# Mutational analysis of a minibinder against an Erysipelotrichaceae sugar isomerase

The target is a sugar isomerase from Erysipelotrichaceae.

Target sequence: MLIKDRIKNSRLSPAEQGIADFLIEEAERVGQLKAIDVAQATYTSSPAVVRFCHKMGFSGWNEFRDAFYKEAVYLNRHFQDVDPNIPFHKGDSMMEIAGRIATLYTESVEDTMELLDRKELEKAVDILSNARRIAVFAVSNVIYFASEFVYYLEKIDKLVLSPSLNGDVYYNAMRLEKEDAAIILSYSGETSQLRGIVEILHEQNIPYVAITSIGGNSVSDYASAVLNITTREKSYSKIAGYTSAMSFHLILDILYSCLFARDYSKNLDYKISRSRFEKDRGNTRNAILRENTSLSVSEVVRNMNSRKIKK

Starting minibinder sequence: SIEEIIKELKELRDSLTEIMFSQMKELFKKYPDPNNPEGIALSDAIIAIFFGPKSAINAIIDKLEELLQ

This is the structural model for those sequences.
Amino acid sequence: MLIKDRIKNSRLSPAEQGIADFLIEEAERVGQLKAIDVAQATYTSSPAVVRFCHKMGFSGWNEFRDAFYKEAVYLNRHFQDVDPNIPFHKGDSMMEIAGRIATLYTESVEDTMELLDRKELEKAVDILSNARRIAVFAVSNVIYFASEFVYYLEKIDKLVLSPSLNGDVYYNAMRLEKEDAAIILSYSGETSQLRGIVEILHEQNIPYVAITSIGGNSVSDYASAVLNITTREKSYSKIAGYTSAMSFHLILDILYSCLFARDYSKNLDYKISRSRFEKDRGNTRNAILRENTSLSVSEVVRNMNSRKIKK
Amino acid sequence: SIEEIIKELKELRDSLTEIMFSQMKELFKKYPDPNNPEGIALSDAIIAIFFGPKSAINAIIDKLEELLQ
């Protein structure tokens, strides 16, 4: 639930309502305010402001202010030239449609980077780096992004349990042990199957990373780390999940890259070894694509290392 | 006291979670193939049966905690 909606749904005294009304009205400026500034503007006290923050589920003014301000800034940002839900219309030309989708992707990347939190990313990478096995959970179309991520993790010698497309979705969750970790990908964060998975992980004390929309949801409630994706799409009244798909892809590529970098030399050697066994020989006339298929894995890795940017 | 009631409700909720987990363990012993349609239907039913009461208990706890504030 968004913080602004939590405020609207709460039973508030007249004094608390005064604080709430001020915060909602001044949301874009709240990031620079102290509790005493709010108290003065609302004819209350700093302790009353702090109690309001506690009622909203925060430890104090600073935690509430930072979360509320970040949410307000995000909600006031708009995609400049395209509607994420209806990015094109009947009668648009093919090149107009192509341009609108490209613009949508550019703004999705920017939106995702604005949401990316350093502390949450560090926690996510730590949890996944240290895990014996990584279980990936997703439903519907999100399974396809999850499966690509599984493919990349296997290229750096991670033991991964893939999301189930047609089987029992709880099976992998029930198999996890204390040395394992999970990732749950969900735009809404409220599907019944993923809520059931969260209950199983929480009962087993399995740490997990949630990749989900802003505003808190069932998937994020017990997460050890939360990585937010763009939250501009309606649940179903949209042509496709263009922005959420791009945002998932970017977050997963960032995670893979950070995990890769944790043991760069080992992961590079392992990845090149595995990639050569996929029968992609690199025999093309395109010089950009071409590989020297007579080189050993060790020679390929050595050559890649010699191409380092001079410092 | 309200505080004692909250504690008892949390214990009840946690007990329901333990029962749910135990039932899921027994189910996967009986249906070890995750593609078995009967196993899938029963696991969905177990999750659904326990989710409602736990949600109701959490809503009551939240309201009681508001009264303490």

All structures and effects on binding described here are computed, and none has been measured.

## Trial 1: F51D

F51D is evaluated for its effect on binding to the target, and the prediction is favorable. In the starting design, F51 on the binder's second helix rests against target R195. Aspartate replaces this contact with a salt bridge to the same arginine, suggesting that a complementary charge suits this site better than an aromatic ring. F51D is carried forward into the parent sequence, the best design so far, on which each new mutation is made.

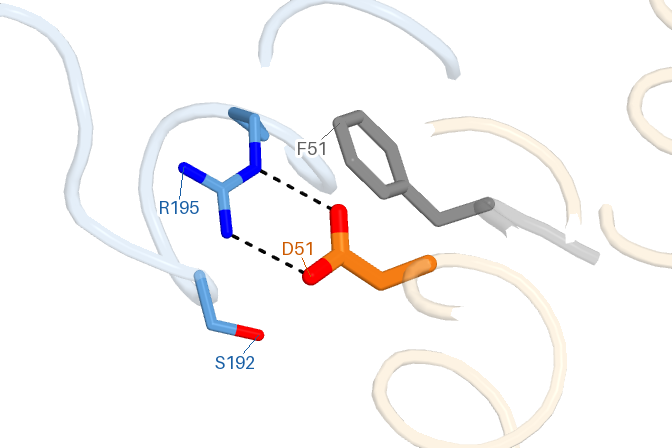
F51D beside target S192 and R195, with the old side chain in gray, the new one in orange and target residues in blue. Here and below, any dashes link polar atoms that lie close in one sampled model; a bond that most other predictions lack is treated as absent in the text.

## Trial 2: K54R

With K54R in place, the target is predicted to be engaged far worse than by the parent sequence. Binder K54, on the second helix, forms a salt bridge with target E199. Arginine preserves the positive charge, yet the variant cannot be placed reliably on the target. Its broader guanidinium group may fit poorly, but no contacts are available to confirm this. K54 is retained.

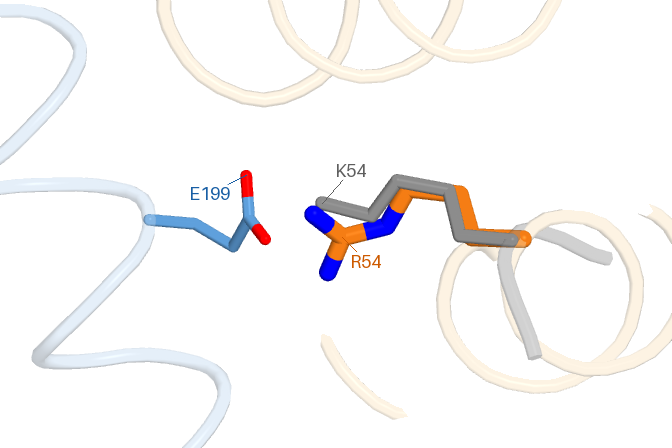
K54R near target E199, with the variant superimposed on the parent's pose.

## Trial 3: M20V

The change is M20V, and its computed effect is a looser hold on the target. Binder M20, on the first helix, grazes target E199 and I200, whereas valine makes no consistent contact. The shorter side chain probably fails to reach the target, and its β-branching is also less suited to a helix. The mutation is discarded.

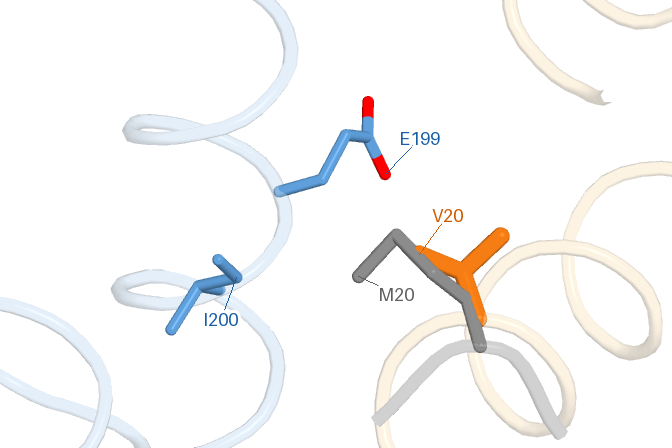
M20V with target E199 and I200.

## Trial 4: I47R

The I47R variant, set against the parent sequence, is predicted to be a much weaker binder. I47, on the binder's second helix, lies against target Y170 and G196, and the arginine variant yields no dependable binding geometry. A tyrosine ring and a glycine offer an uncharged surface that suits isoleucine and plausibly cannot offset the cost of burying a long, charged side chain. I47 stays.

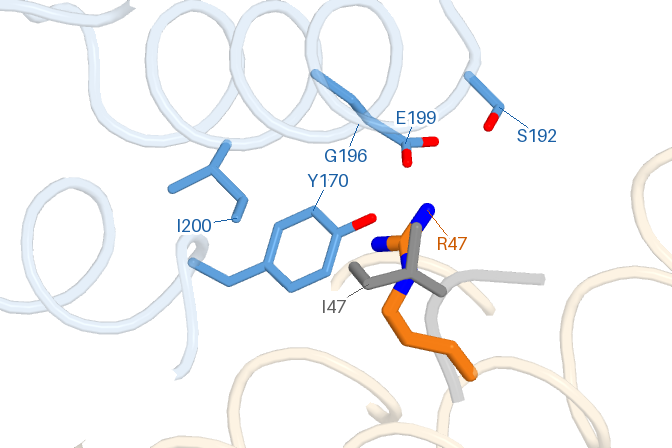
I47R among target Y170, S192, G196, E199 and I200.

## Trial 5: T17G

For the T17G variant, we expect binding to be much stronger than that of the parent sequence. Binder T17, on the first helix, sits against target E199 and hydrogen-bonds to it. Glycine only skims target E199 and E203, but binder M20 now settles against E199.

Removing the side chain may let the helix sit more snugly on the target, outweighing both the lost hydrogen bond and glycine's usual cost to helix stability. T17G joins F51D in the parent sequence.

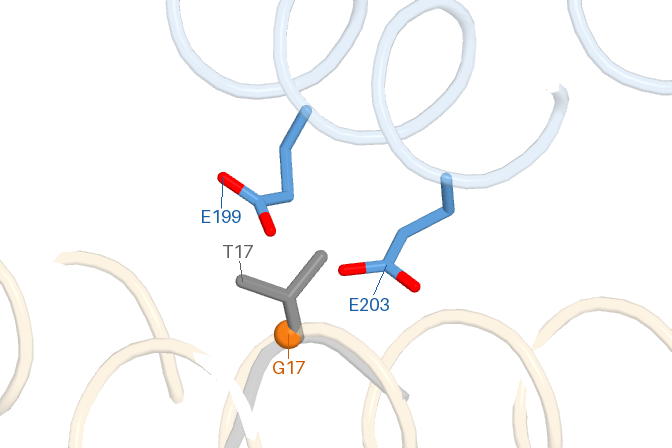
T17G opposite target E199 and E203.

## Trial 6: K25R

After K25R, the binder is predicted to bind about as before. K25, on the binder's first helix, leans on target M174, presumably through its methylene groups, while arginine makes only a glancing contact there. Both residues are long, flexible, positively charged and comfortable in a helix, which may explain why the exchange is tolerated. It brings no gain and is not carried forward.

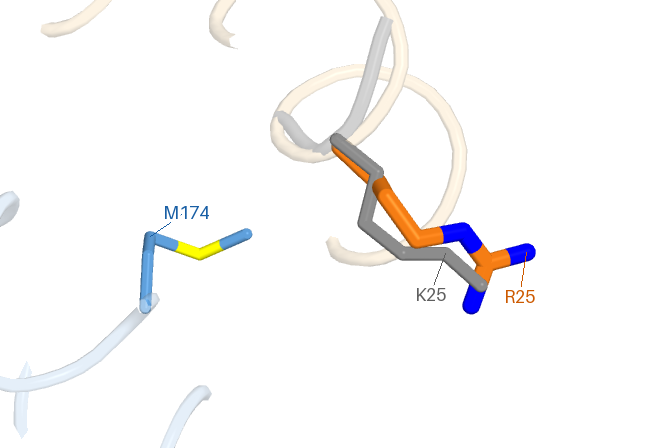
K25R next to target M174.

## Trial 7: M24L

M24L is assessed for its effect on binding, and the prediction is unfavorable. Binder M24, on the first helix, nestles against target Y170 and M174. Leucine keeps the M174 contact but trades Y170 for target I200, while binder M20 loses its own packing against I200.

Hydrophobicity is preserved, so shape is the likelier cause: unbranched methionine may reach the tyrosine without disturbing its neighbor. The parent sequence keeps M24.

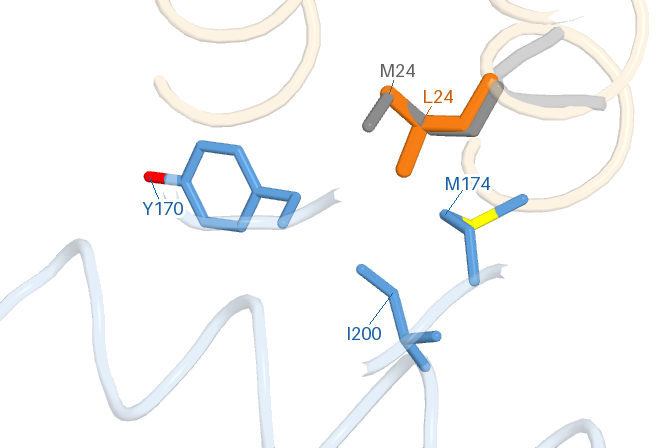
M24L with target Y170, M174 and I200.

## Trial 8: Q69W

With Q69W in place, the target is predicted to be engaged about as well as by the parent sequence. Q69, the binder's C-terminal residue, hydrogen-bonds to target S10 and lies alongside target K55. Tryptophan gives up the S10 bond, rests on target R6 and K55, and makes a backbone hydrogen bond with K55. The gains and losses may cancel, or this end of the chain may contribute little. Q69W is not adopted.

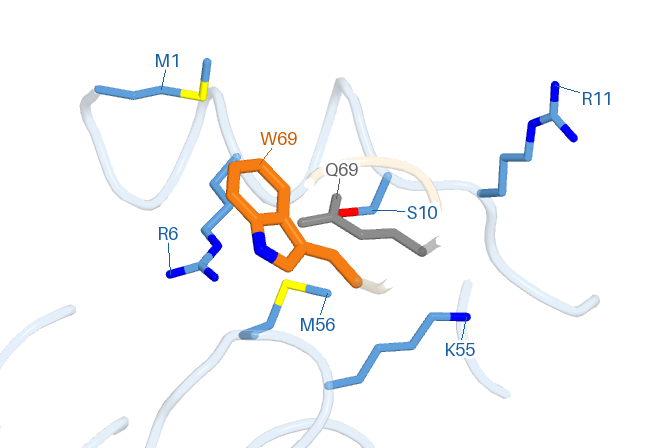
Q69W amid target M1, R6, S10, R11, K55 and M56.

## Trial 9: K25I

The change is K25I, and the modelled hold on the target is far looser. The parent's K25 contacts target M174, but with isoleucine no trustworthy complex emerges, even though a nonpolar residue might seem a natural partner for methionine. Since arginine is tolerated, this first-helix position may need a long, flexible or positively charged side chain, and isoleucine is none of these. K25 is kept.

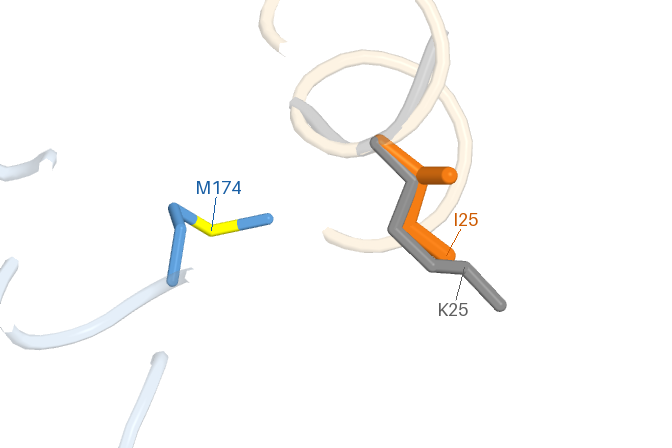
K25I near target M174, with the variant overlaid on the parent's pose.

## Trial 10: F21I

Set against the parent sequence, the F21I variant is computed to be a far weaker binder. F21, on the binder's first helix, fits among target M174, I200, E203 and Q204. Isoleucine contacts the same residues, so the contacts alone do not explain the loss. The broad, flat ring may fill this site more completely than a smaller branched chain can. The mutation is dropped.

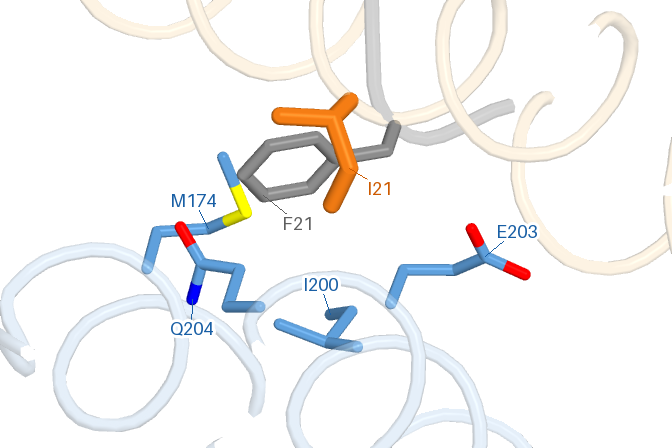
F21I among target M174, I200, E203 and Q204.

## Trial 11: P32Y

For the P32Y variant, we expect much weaker binding than for the parent sequence. Binder P32 lies in the loop between the helices and only brushes target Y171, yet with tyrosine the binder's placement becomes uncertain. So light a contact is unlikely to account for so large an effect. Proline may instead hold the loop in shape, or the bulky tyrosine may crowd the interface. P32 remains.

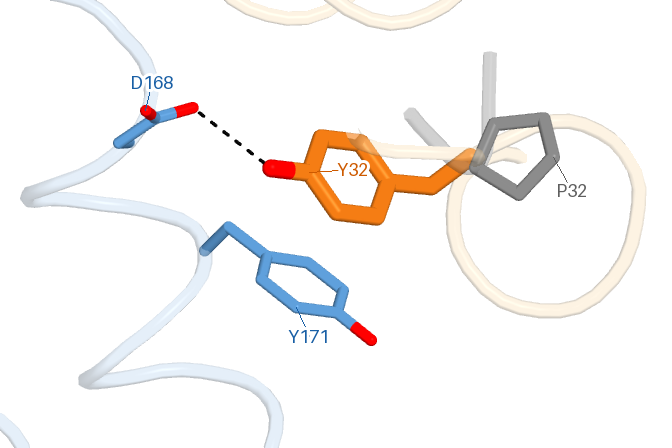
P32Y with target D168 and Y171.

## Trial 12: S43F

After S43F, the binder is predicted to bind far more loosely. S43, on the binder's second helix, hydrogen-bonds to target D168. Phenylalanine cannot make this bond and instead presses against target Y170, Y171 and M174.

The surrounding contacts also shift. Binder M24 moves from target Y170 to I200, and binder M20 loses I200. Binder F28 loses target D168 and gains R175, and binder Y31 acquires a backbone hydrogen bond with target Y171. The ring appears to wedge into an already filled region while depriving the target's aspartate of a polar partner. S43 is retained.

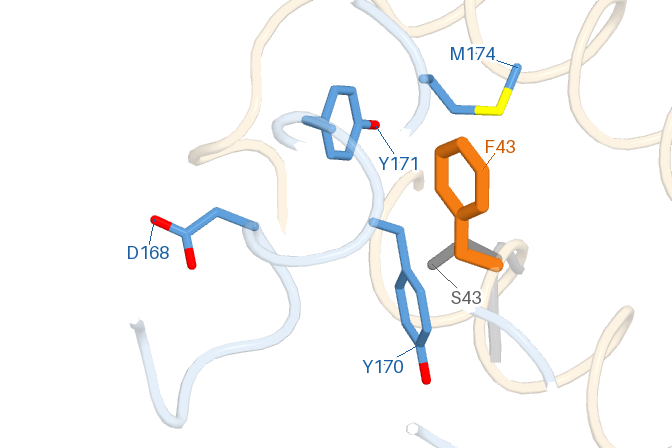
S43F facing target D168, Y170, Y171 and M174.

## Trial 13: Q69Y

Q69Y is evaluated for its effect on binding, and the prediction is neutral. Tyrosine at the binder's C-terminus loses glutamine's hydrogen bond to target S10, stays against target K55 and adds a backbone hydrogen bond with that lysine. Together with Q69W, this suggests that the identity of the terminal side chain matters little. The parent sequence is unchanged.

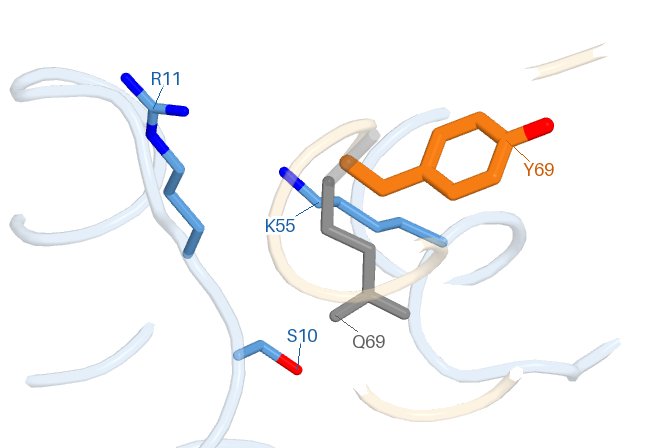
Q69Y beside target S10, R11 and K55.

## Trial 14: P34D

With P34D in place, predicted engagement of the target is far worse than with the parent sequence. P34, in the binder's loop, lies against target Y171 and shares a main-chain hydrogen bond with target D168. The variant docks differently, with D34 making a backbone hydrogen bond to target S45, contacting target A48 and forming a salt bridge with target R51.

Aspartate probably loosens the loop and brings an unwelcome negative charge near target D168, and the alternative contacts do not appear to compensate. P34 is kept.

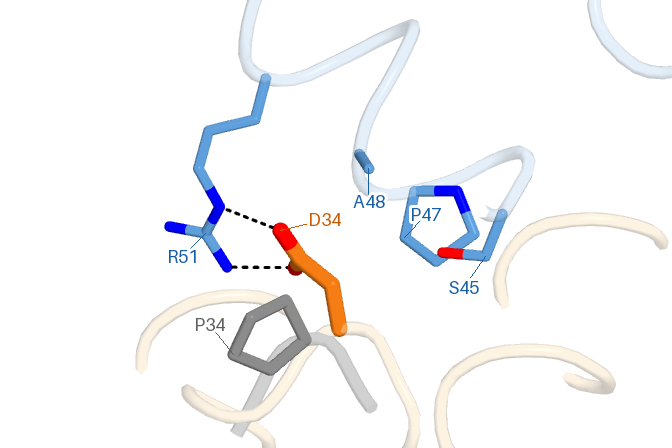
P34D with target S45, P47, A48 and R51, with the parent binder superimposed on the new pose.

## Trial 15: F28E

The change is F28E, and the predicted result is a much looser hold on the target. F28, late in the binder's first helix, spreads across target D168, Y170, Y171 and M174. The glutamate variant has no well-defined bound position. A likely reason is that it removes a ring from a largely aromatic and nonpolar patch while placing a carboxylate near that of target D168. The mutation is set aside.

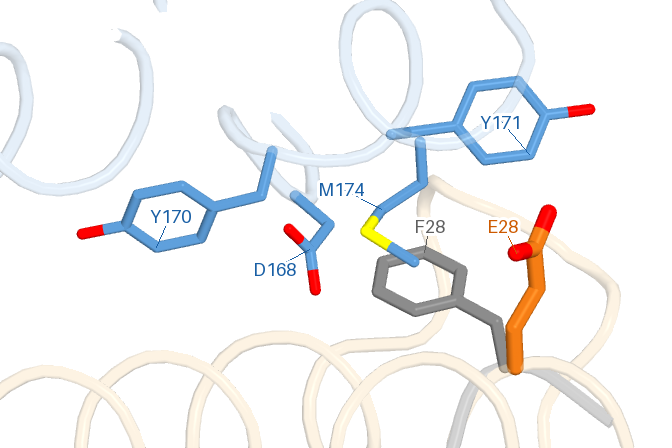
F28E near target D168, Y170, Y171 and M174, with the variant overlaid on the parent's pose.

## Trial 16: F50W

The F50W variant, set against the parent sequence, is predicted to be a stronger binder. F50, on the binder's second helix, makes no lasting contact with the target, whereas tryptophan lies across target R195, G196 and E199. The larger indole seems able to cover the opening left by the glycine, between the aliphatic stems of its charged neighbors.

Meanwhile, binder K54 loses its salt bridge with target E199 and comes close to the like-charged target R195. The new packing apparently outweighs this cost, and F50W is added to the parent sequence.

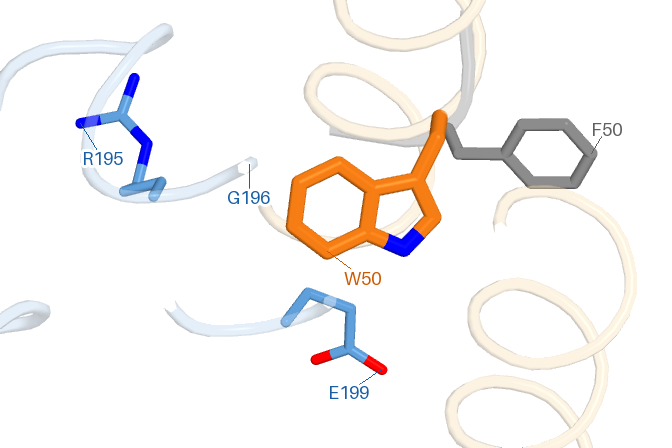
F50W with target R195, G196 and E199.

## Trial 17: F21Q

For the F21Q variant, binding is expected to be far weaker than that of the parent sequence. Binder F21 occupies the site lined by target M174, I200, E203 and Q204, and with glutamine no credible docking arrangement is found. Both a nonpolar and a polar replacement fare badly here, which points to the size and shape of the ring as well as its hydrophobicity. F21 is retained.

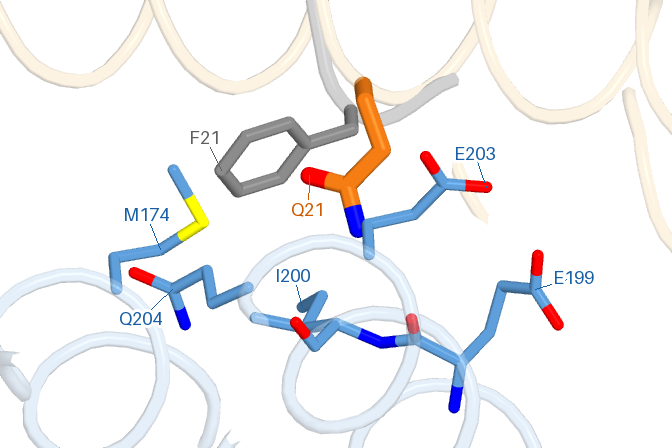
F21Q among target M174, E199, I200, E203 and Q204, with the variant superimposed on the parent's pose.

## The design carrying T17G, F50W and F51D

The best design overall combines T17G, F50W and F51D. It is predicted to bind far better than the starting design, and its interface is modelled with confidence.

Final minibinder sequence: SIEEIIKELKELRDSLGEIMFSQMKELFKKYPDPNNPEGIALSDAIIAIWDGPKSAINAIIDKLEELLQ

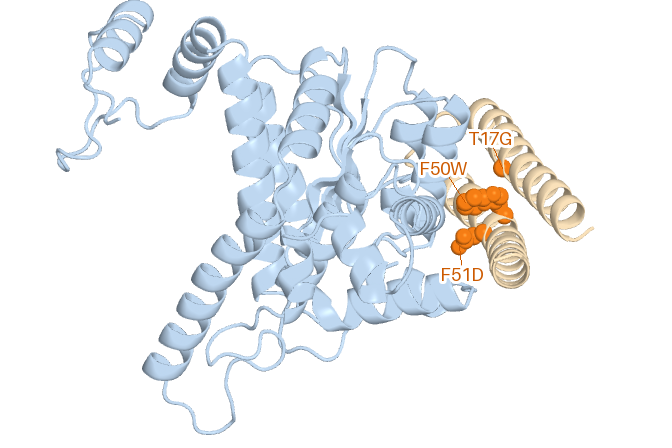
The whole final complex, with the target in pale blue, the binder in pale orange and side chains that differ from the start as orange spheres.

## What the predictions favor against this target

The predictions favor a closely fitted nonpolar core over target Y170, Y171, M174 and I200. The binder supplies it with aromatic rings at positions 21 and 28, flexible methionines at 20 and 24, and isoleucine at 47. Around target D168, the preferred binder residues are a small hydrogen-bonding serine at 43 and the loop prolines at 32 and 34.

Along the target helix bearing R195, G196 and E199, the predictions favor an acidic residue at binder position 51 to pair with the arginine, a large aromatic residue at 50 to cover the glycine, and no side chain at 17. Binder position 25 accepts lysine or arginine, and position 69 accepts glutamine, tryptophan or tyrosine. Lysine is preferred to arginine at 54, although its salt bridge appears dispensable once W50 is present.

The changes to avoid in the binder, according to these predictions, are charge at core positions 28 and 47, bulk at 43, loss of the ring at 21, replacement of either loop proline, and branched aliphatic side chains at 20, 24 and 25.